The starting design is a 94-residue minibinder that lays its helices 2 and 4 against AllR, a helix-turn-helix transcriptional repressor from Pseudomonadota.

Target: MGYRALGYSMTAKATSSIQVIARLSRLLDAIAAHDEPVSLKILASATGLHPSTAFRILASLIEHDLVERGVNGRYRLGVKLLRLGDRVRSQTGFQREARPLVERLRNPASEPGRTR

Starting design: NEENDEFLNPVELLQTASALAKSVFDNLDRIEELAALVAAGGSEANRAEIRRLVAISRRLQRRAHRLVERMDDSDEKEVLRQVLAGAKKELDAN

Predicted structure:
């Protein structure tokens, strides 16, 4: 009784927890690969996940604002990813200092007038 | 509550069935936690709570299924049927 139930439950749960990180990554990638919000059917097919498994992971991603679900039941990337991406850009500084310079090079004649 | 179900519009059908499915899976997670405690020498209180959660979740799953069957034919209806069949299979294993 205890050995079988404990071993099954603990082993299956631990394996599922490790795998869930890989699965959520694949789901985020699959959503990002589409220009429009994506159905559960497409996401399950693209990731090879059973619809119940994909639904469960997506529900958790929604709770954490990593995914958003529209009223039509379709999924898109969530606002938390933008916030995280902004922090990555801020920490590296790789885009912040270059963008104003690029705009000046594109429109050199307008820069003196705009500072006024 | 189930009495308001008859007034749900198509958007509400999808959202309510999805929310009920999520609740069932949250309960299944809790059932797994309790089952581990029972296996480790748990009490009758833990066993009773498992039975309560299974009973509640079966009612939620059946309610969600009825709402999905009222939906217009769509990819969303088809995959929600599969989601709820998966939930039922897990509940039946408990």
């Amino acid at each position: 009784m205890g050995y079988r139930a404990l071993g099954y439950s603990m082993t299956a749960k631990a394996t599922s927890s490790i795998q869930v990180i890989a699965r959520l990554s694949r789901l985020l990638d699959a959503i990002a690969a589409h220009d429009e919000p994506v159905s559960l059917k497409i996401l399950a097919s693209a990731t090879g996940l059973h619809p119940s498994t994909a639904f469960r992971i997506l529900a958790s991603l929604i709770e954490h604002d990593l995914v958003e679900r529209g009223v039509n039941g379709r999924y898109r990337l969530g606002v938390k990813l933008l916030r995280l991406g902004d922090r990555v850009r801020s920490q590296t500084g790789f885009q912040r200092e270059a963008r104003p310079l690029v705009e000046r090079l594109r429109n050199p004649a307008s820069e003196p007038g705009r500072t006024r | 509550n189930e009495e308001n179900d008859e007034f749900l519009n198509p958007v509400e059908l999808l959202q309510t069935a999805s929310a009920l499915a999520k609740s069932v899976f949250d309960n299944l997670d809790r059932i797994e936690e309790l089952a581990a405690l029972v296996a480790a020498g748990g009490s009758e209180a833990n066993r009773a709570e498992i039975r309560r959660l299974v009973a509640i979740s079966r009612r939620l799953q059946r309610r969600a299924h009825r709402l999905v069957e009222r939906m217009d034919d769509s990819d969303e209806k088809e995959v929600l049927r599969q989601v709820l069949a998966g939930a039922k299979k897990e509940l039946d294993a408990n």

Binder helix 2 runs from the target's Val71–Asn72 loop across its helical Phe55 and Arg56, while helix 4 meets target Leu40, Lys41 and Pro51. All structures and binding effects here come from evaluating computer-modelled interfaces, and none is measured. Each mutant edits the current lead, initially the starting design, and is compared with it.

## Positions 76 and 79

Problem: On binder helix 4, Glu76 pairs with target Arg74, and Val79 rests against target Leu40 and Lys41. What does p.Glu76Arg + p.Val79Thr do?

Solution: The mutant is predicted to bind far worse, with no reliable pose. Charge repulsion and a hydroxyl in a nonpolar contact could both contribute.

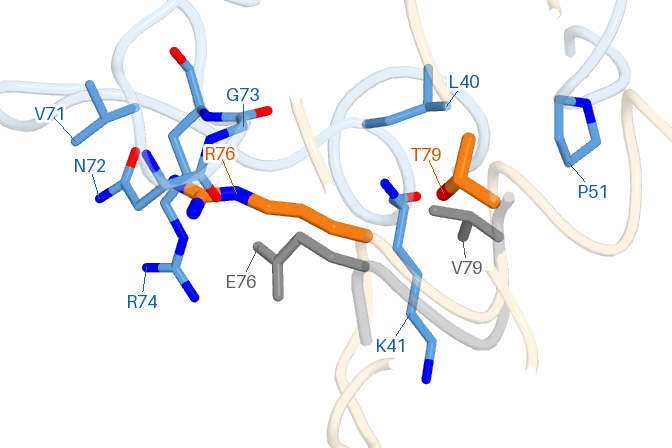
p.Glu76Arg + p.Val79Thr overlaid on the earlier pose near target Leu40, Lys41 and Arg74, with old side chains gray, new ones orange and target residues blue. Dashes in these pictures mark polar contacts in a single prediction; the text goes by what most predictions agree on, which may be fewer bonds.

## Positions 9 and 18

Problem: Binder Asn9, in a loop, has no lasting contact; Ser18, on helix 2, touches target Phe55 and hydrogen-bonds to target Arg69. How does p.Asn9Thr + p.Ser18Met fare?

Solution: Predicted affinity falls sharply, and placement becomes uncertain. Methionine may be a poor hydrogen-bond partner for that arginine.

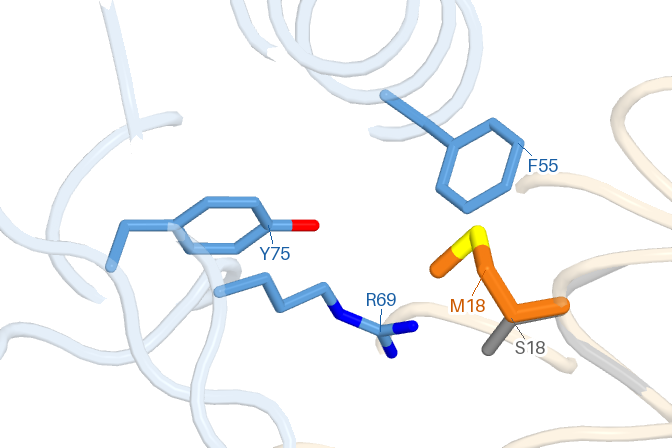
p.Ser18Met overlaid on the earlier pose beside target Phe55 and Arg69.

## Positions 32 and 90

Problem: Binder Glu32 and Glu90 form salt bridges with target Lys13 and Arg56, respectively. What follows from shortening both with p.Glu32Asp + p.Glu90Asp?

Solution: The mutant comes out ahead in the prediction and becomes the current lead. Asp90 keeps its bridge, while Asp32 loses steady contact, so the contacts leave the gain unexplained.

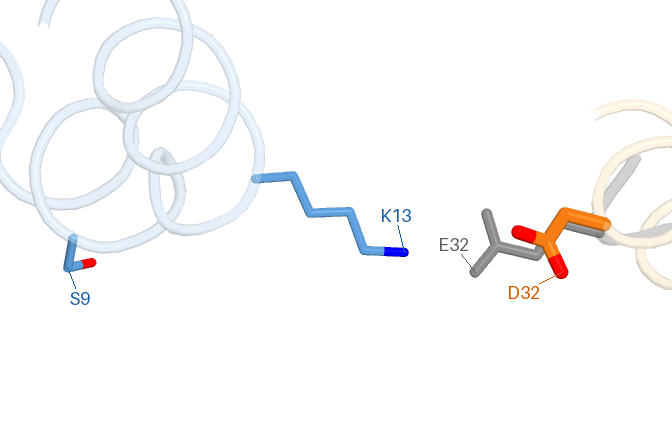
p.Glu32Asp with target Ser9 and Lys13.

## Positions 29 and 80

Problem: Binder Asp29 pairs with target Arg56, while Leu80 has no consistent contact. What about p.Asp29Gln + p.Leu80Val?

Solution: This is a much poorer predicted binder. Neither new residue engages the target, and binder Leu14, Glu76 and Asp90 lose contacts too. Removing the charge opposite target Arg56 plausibly loosens the interface.

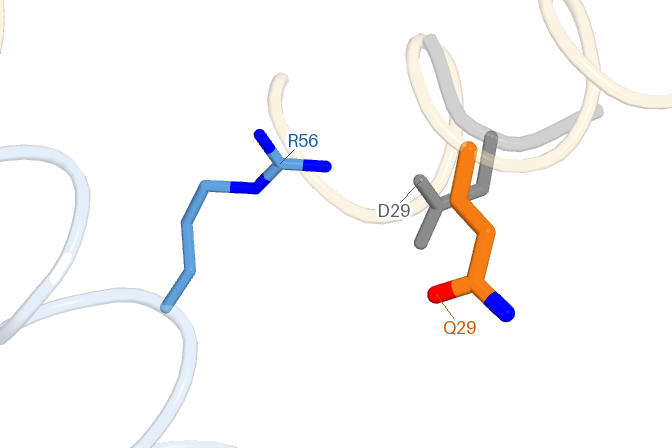
p.Asp29Gln with target Arg56.

## Positions 25 and 29

Problem: Binder Phe25 lies against target Phe55 and Arg56, near Asp29's salt bridge. How does p.Phe25Leu + p.Asp29Lys compare?

Solution: It comes out far behind in the prediction, without a dependable pose. Leucine gives up aromatic surface, and lysine probably repels the target arginine.

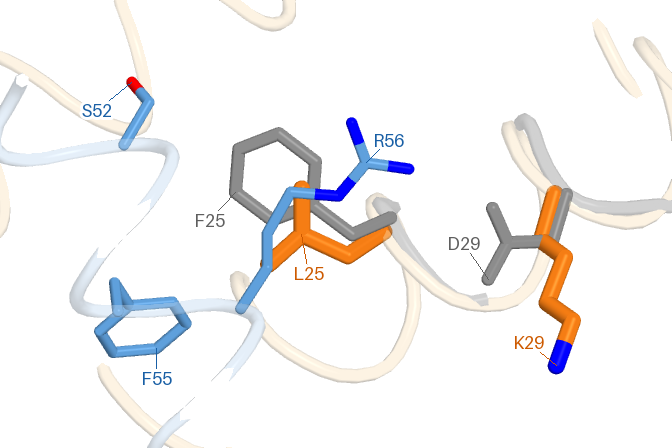
p.Phe25Leu + p.Asp29Lys overlaid on the earlier pose near target Phe55 and Arg56.

## Positions 18 and 75

Problem: Binder Ser18 hydrogen-bonds to target Arg69, and Asp75 pairs with target Lys41. What does p.Ser18Thr + p.Asp75Pro bring?

Solution: Predicted affinity drops steeply, and no clear pose emerges. Threonine keeps a hydroxyl but adds branching; proline removes the charge and may distort helix 4.

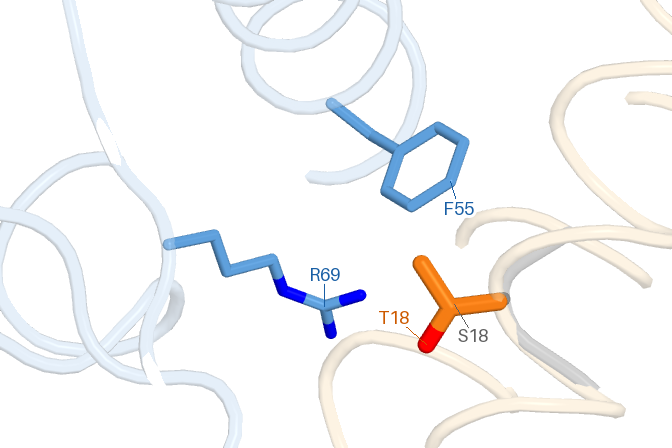
p.Ser18Thr overlaid on the earlier pose beside target Phe55 and Arg69.

## Positions 11 and 25

Problem: Binder Val11 grazes target Val71, and Phe25 covers target Phe55 and Arg56. What happens with p.Val11Ala + p.Phe25Trp?

Solution: The mutant is predicted to bind much worse. Ala11 contacts target Val71, but Trp25 trades target Phe55 for Ser52, and helix 4 loses contacts with target Lys41 and Pro51. The larger ring may displace the binder.

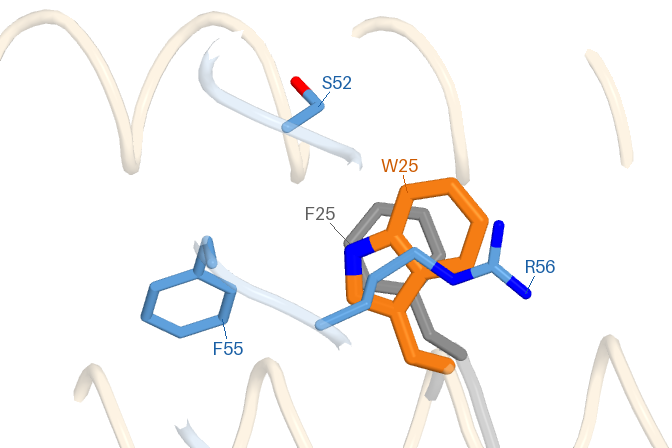
p.Phe25Trp with target Ser52, Phe55 and Arg56, the old binder overlaid on the new pose.

## Positions 21 and 83

Problem: Binder Ala21 and Val83 both meet target Phe55; Val83 also touches target Pro51 and makes a backbone hydrogen bond to target Ser52. How does p.Ala21Met + p.Val83Leu do?

Solution: It falls far behind in the prediction. Both residues still reach target Phe55, but the hydrogen bond disappears and binder Leu14 and Lys22 change partners. Extra bulk seems to shift the fit.

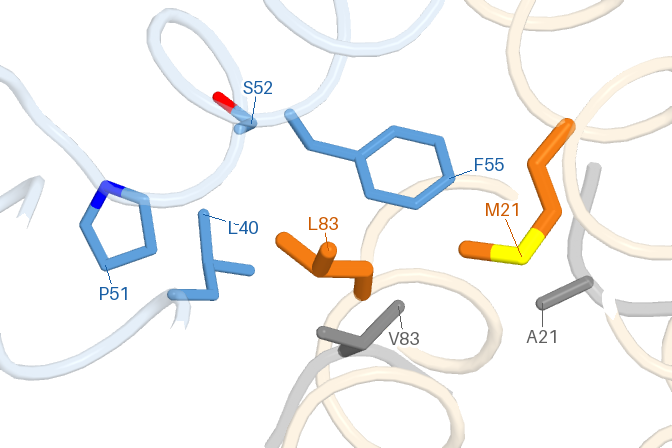
p.Ala21Met + p.Val83Leu around target Pro51, Ser52 and Phe55.

## Positions 80 and 83

Problem: Binder Leu80 lacks a steady partner, a helical turn from Val83, which meets target Pro51 and Phe55. What about p.Leu80Phe + p.Val83Leu?

Solution: Predicted binding is far worse, and the pose is unreliable. Crowding is a plausible cause, though neither edit is isolated.

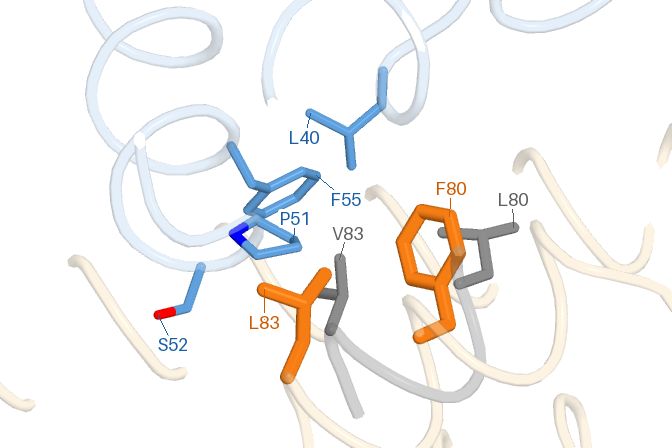
p.Leu80Phe + p.Val83Leu near target Leu40, Pro51 and Phe55.

## Positions 18 and 86

Problem: Binder Ser18 contacts target Phe55 and Arg69, while Gly86 on helix 4 only brushes target Ser52. What does p.Ser18Gln + p.Gly86Gln do?

Solution: Predicted affinity rises, making this the current lead. Gln18 keeps both contacts, including the hydrogen bond, and now also lies against target Arg69. Gln86 reaches target His50 and Ser52, although binder Asp90 loses its bridge. Long, neutral polar side chains may fill these spaces well, but either edit could account for the gain.

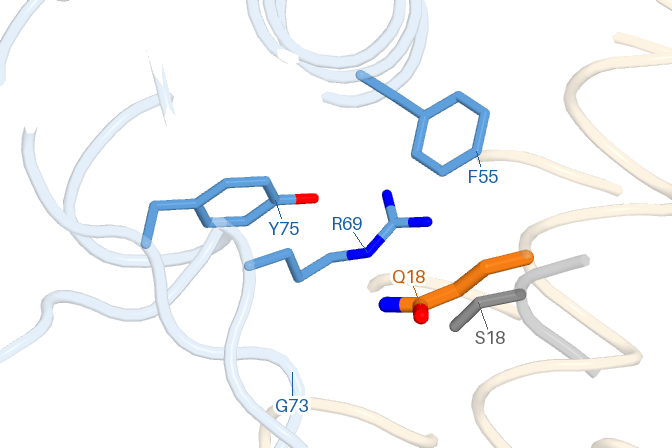
p.Ser18Gln with target Phe55, Arg69 and Tyr75.

## Positions 11 and 83

Problem: Binder Val11 touches target Val71, and Val83 nestles against target Pro51, Ser52 and Phe55. How does p.Val11Ala + p.Val83Tyr fare?

Solution: It is a far poorer predicted binder, with no settled placement. Tyrosine probably overfills the space, while alanine offers less nonpolar surface.

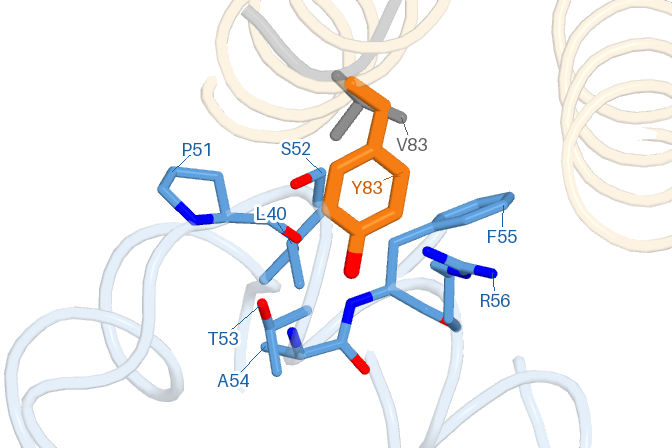
p.Val83Tyr overlaid on the earlier pose near target Pro51, Ser52 and Phe55.

## Positions 14 and 15

Problem: Binder Leu14 rests on target Asn72, and Gln15 skims target Val71. What follows from p.Leu14Glu + p.Gln15Phe?

Solution: Predicted affinity falls a long way. Both new residues make only glancing contact, and binder Lys22 and Val83 lose some packing. Glutamate likely replaces leucine's nonpolar surface poorly.

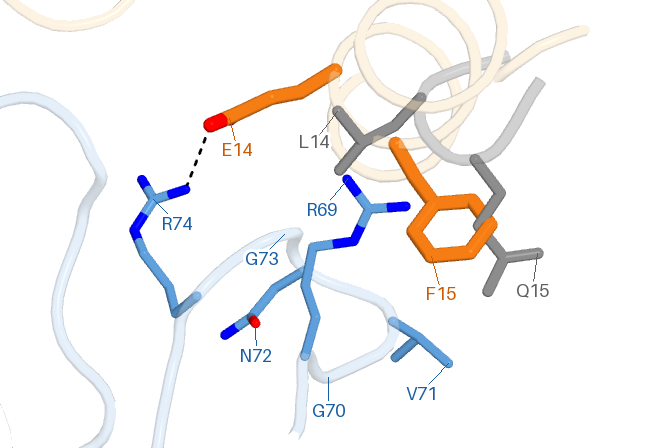
p.Leu14Glu + p.Gln15Phe beside target Arg69, Val71 and Asn72.

## Positions 21 and 79

Problem: Binder Ala21 faces target Phe55, and Val79 sits against target Leu40, Lys41 and Pro51. How does p.Ala21Arg + p.Val79Ile compare?

Solution: It is predicted to bind much worse and lacks a trustworthy pose. Isoleucine is a modest change, so the bulky, charged arginine is the likelier cause.

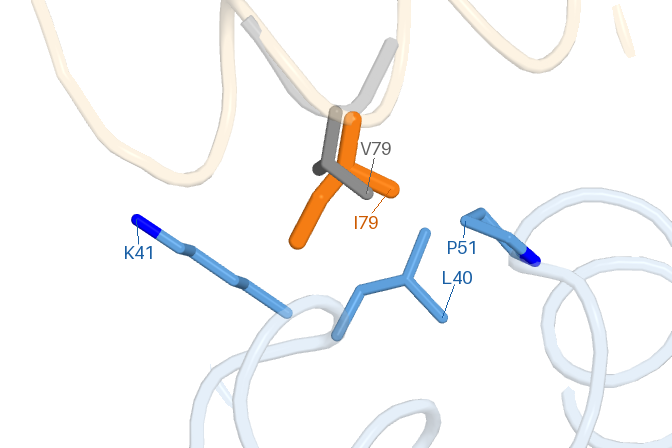
p.Val79Ile overlaid on the earlier pose near target Leu40, Lys41 and Pro51.

## Positions 14 and 21

Problem: Binder Leu14 and Ala21 touch target Asn72 and Phe55, respectively. What happens with p.Leu14Trp + p.Ala21Lys?

Solution: The mutant comes out far behind in the prediction, its placement uncertain. Both side chains grow, perhaps holding helix 2 off the target.

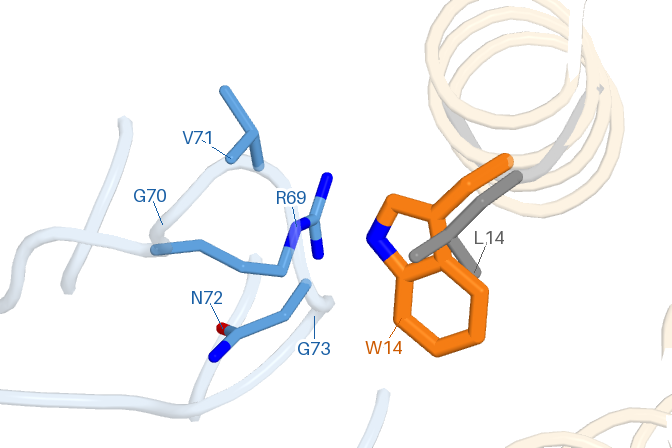
p.Leu14Trp overlaid on the earlier pose beside target Val71 and Asn72.

## Positions 18 and 82

Problem: Binder Gln18 hydrogen-bonds to target Arg69, and Gln82 leans on target Pro51. What does p.Gln18Glu + p.Gln82Thr bring?

Solution: Predicted affinity falls. Glu18 forms a salt bridge with target Arg69, and Thr82 still meets the proline, so the contacts offer no clear explanation. Stripping water from the new charge may cost more than the bridge returns.

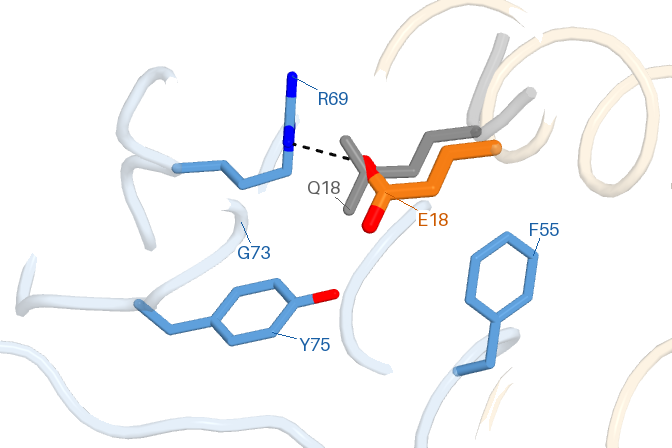
p.Gln18Glu with target Phe55 and Arg69.

## Positions 22 and 76

Problem: Binder Lys22 touches target Ala59 and pairs with target Glu63; Glu76 now just grazes target Leu40. What about p.Lys22Glu + p.Glu76Val?

Solution: This is a poorer predicted binder. Glu22 contacts target Phe55 and Ala59 and bridges to target Arg69, while Val76 brushes target Asn72. The new bridge may not compensate for the lost one.

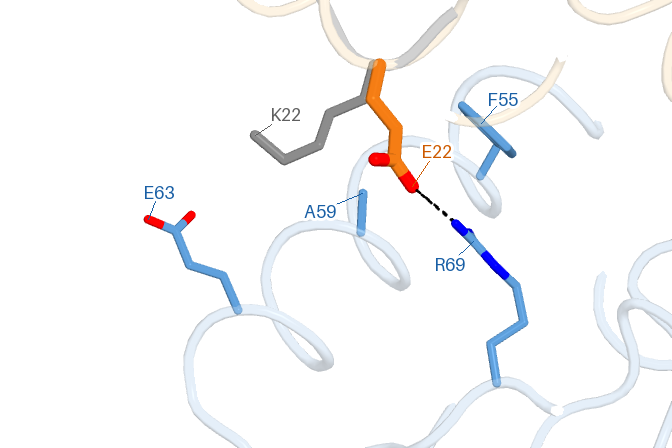
p.Lys22Glu with target Phe55, Ala59, Glu63 and Arg69.

## What the predictions favor

The best design carries p.Ser18Gln + p.Glu32Asp + p.Gly86Gln + p.Glu90Asp. It is predicted to bind far better than the start, with a confidently modelled interface.

Final design: NEENDEFLNPVELLQTAQALAKSVFDNLDRIDELAALVAAGGSEANRAEIRRLVAISRRLQRRAHRLVERMDDSDEKEVLRQVLAQAKKDLDAN

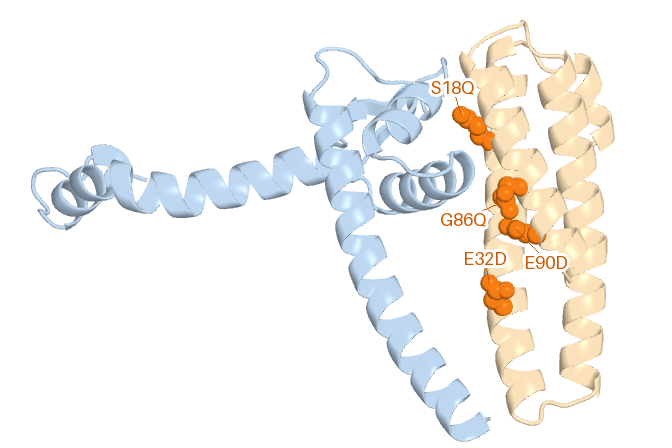
The final complex, with the target pale blue, the binder pale orange and side chains that differ from the start as orange spheres.

Because edits came in pairs, preferences at single positions are inferences. The predictions favor a snug core around target Phe55: small Ala21, aromatic Phe25 and compact Val83 on the binder. Nonpolar binder Val11 and Leu14 cover the target's Val71–Asn72 loop, while binder Val79 and Gln82 meet target Pro51.

Around that core, they favor neutral glutamines at binder positions 18 and 86, facing target Arg69 and His50–Ser52, and complementary charges: binder Lys22, Asp29 and Asp75 opposite target Glu63, Arg56 and Lys41. They argue against enlarging binder positions 21, 25 or 83, removing those charges, or assuming that a new salt bridge will help.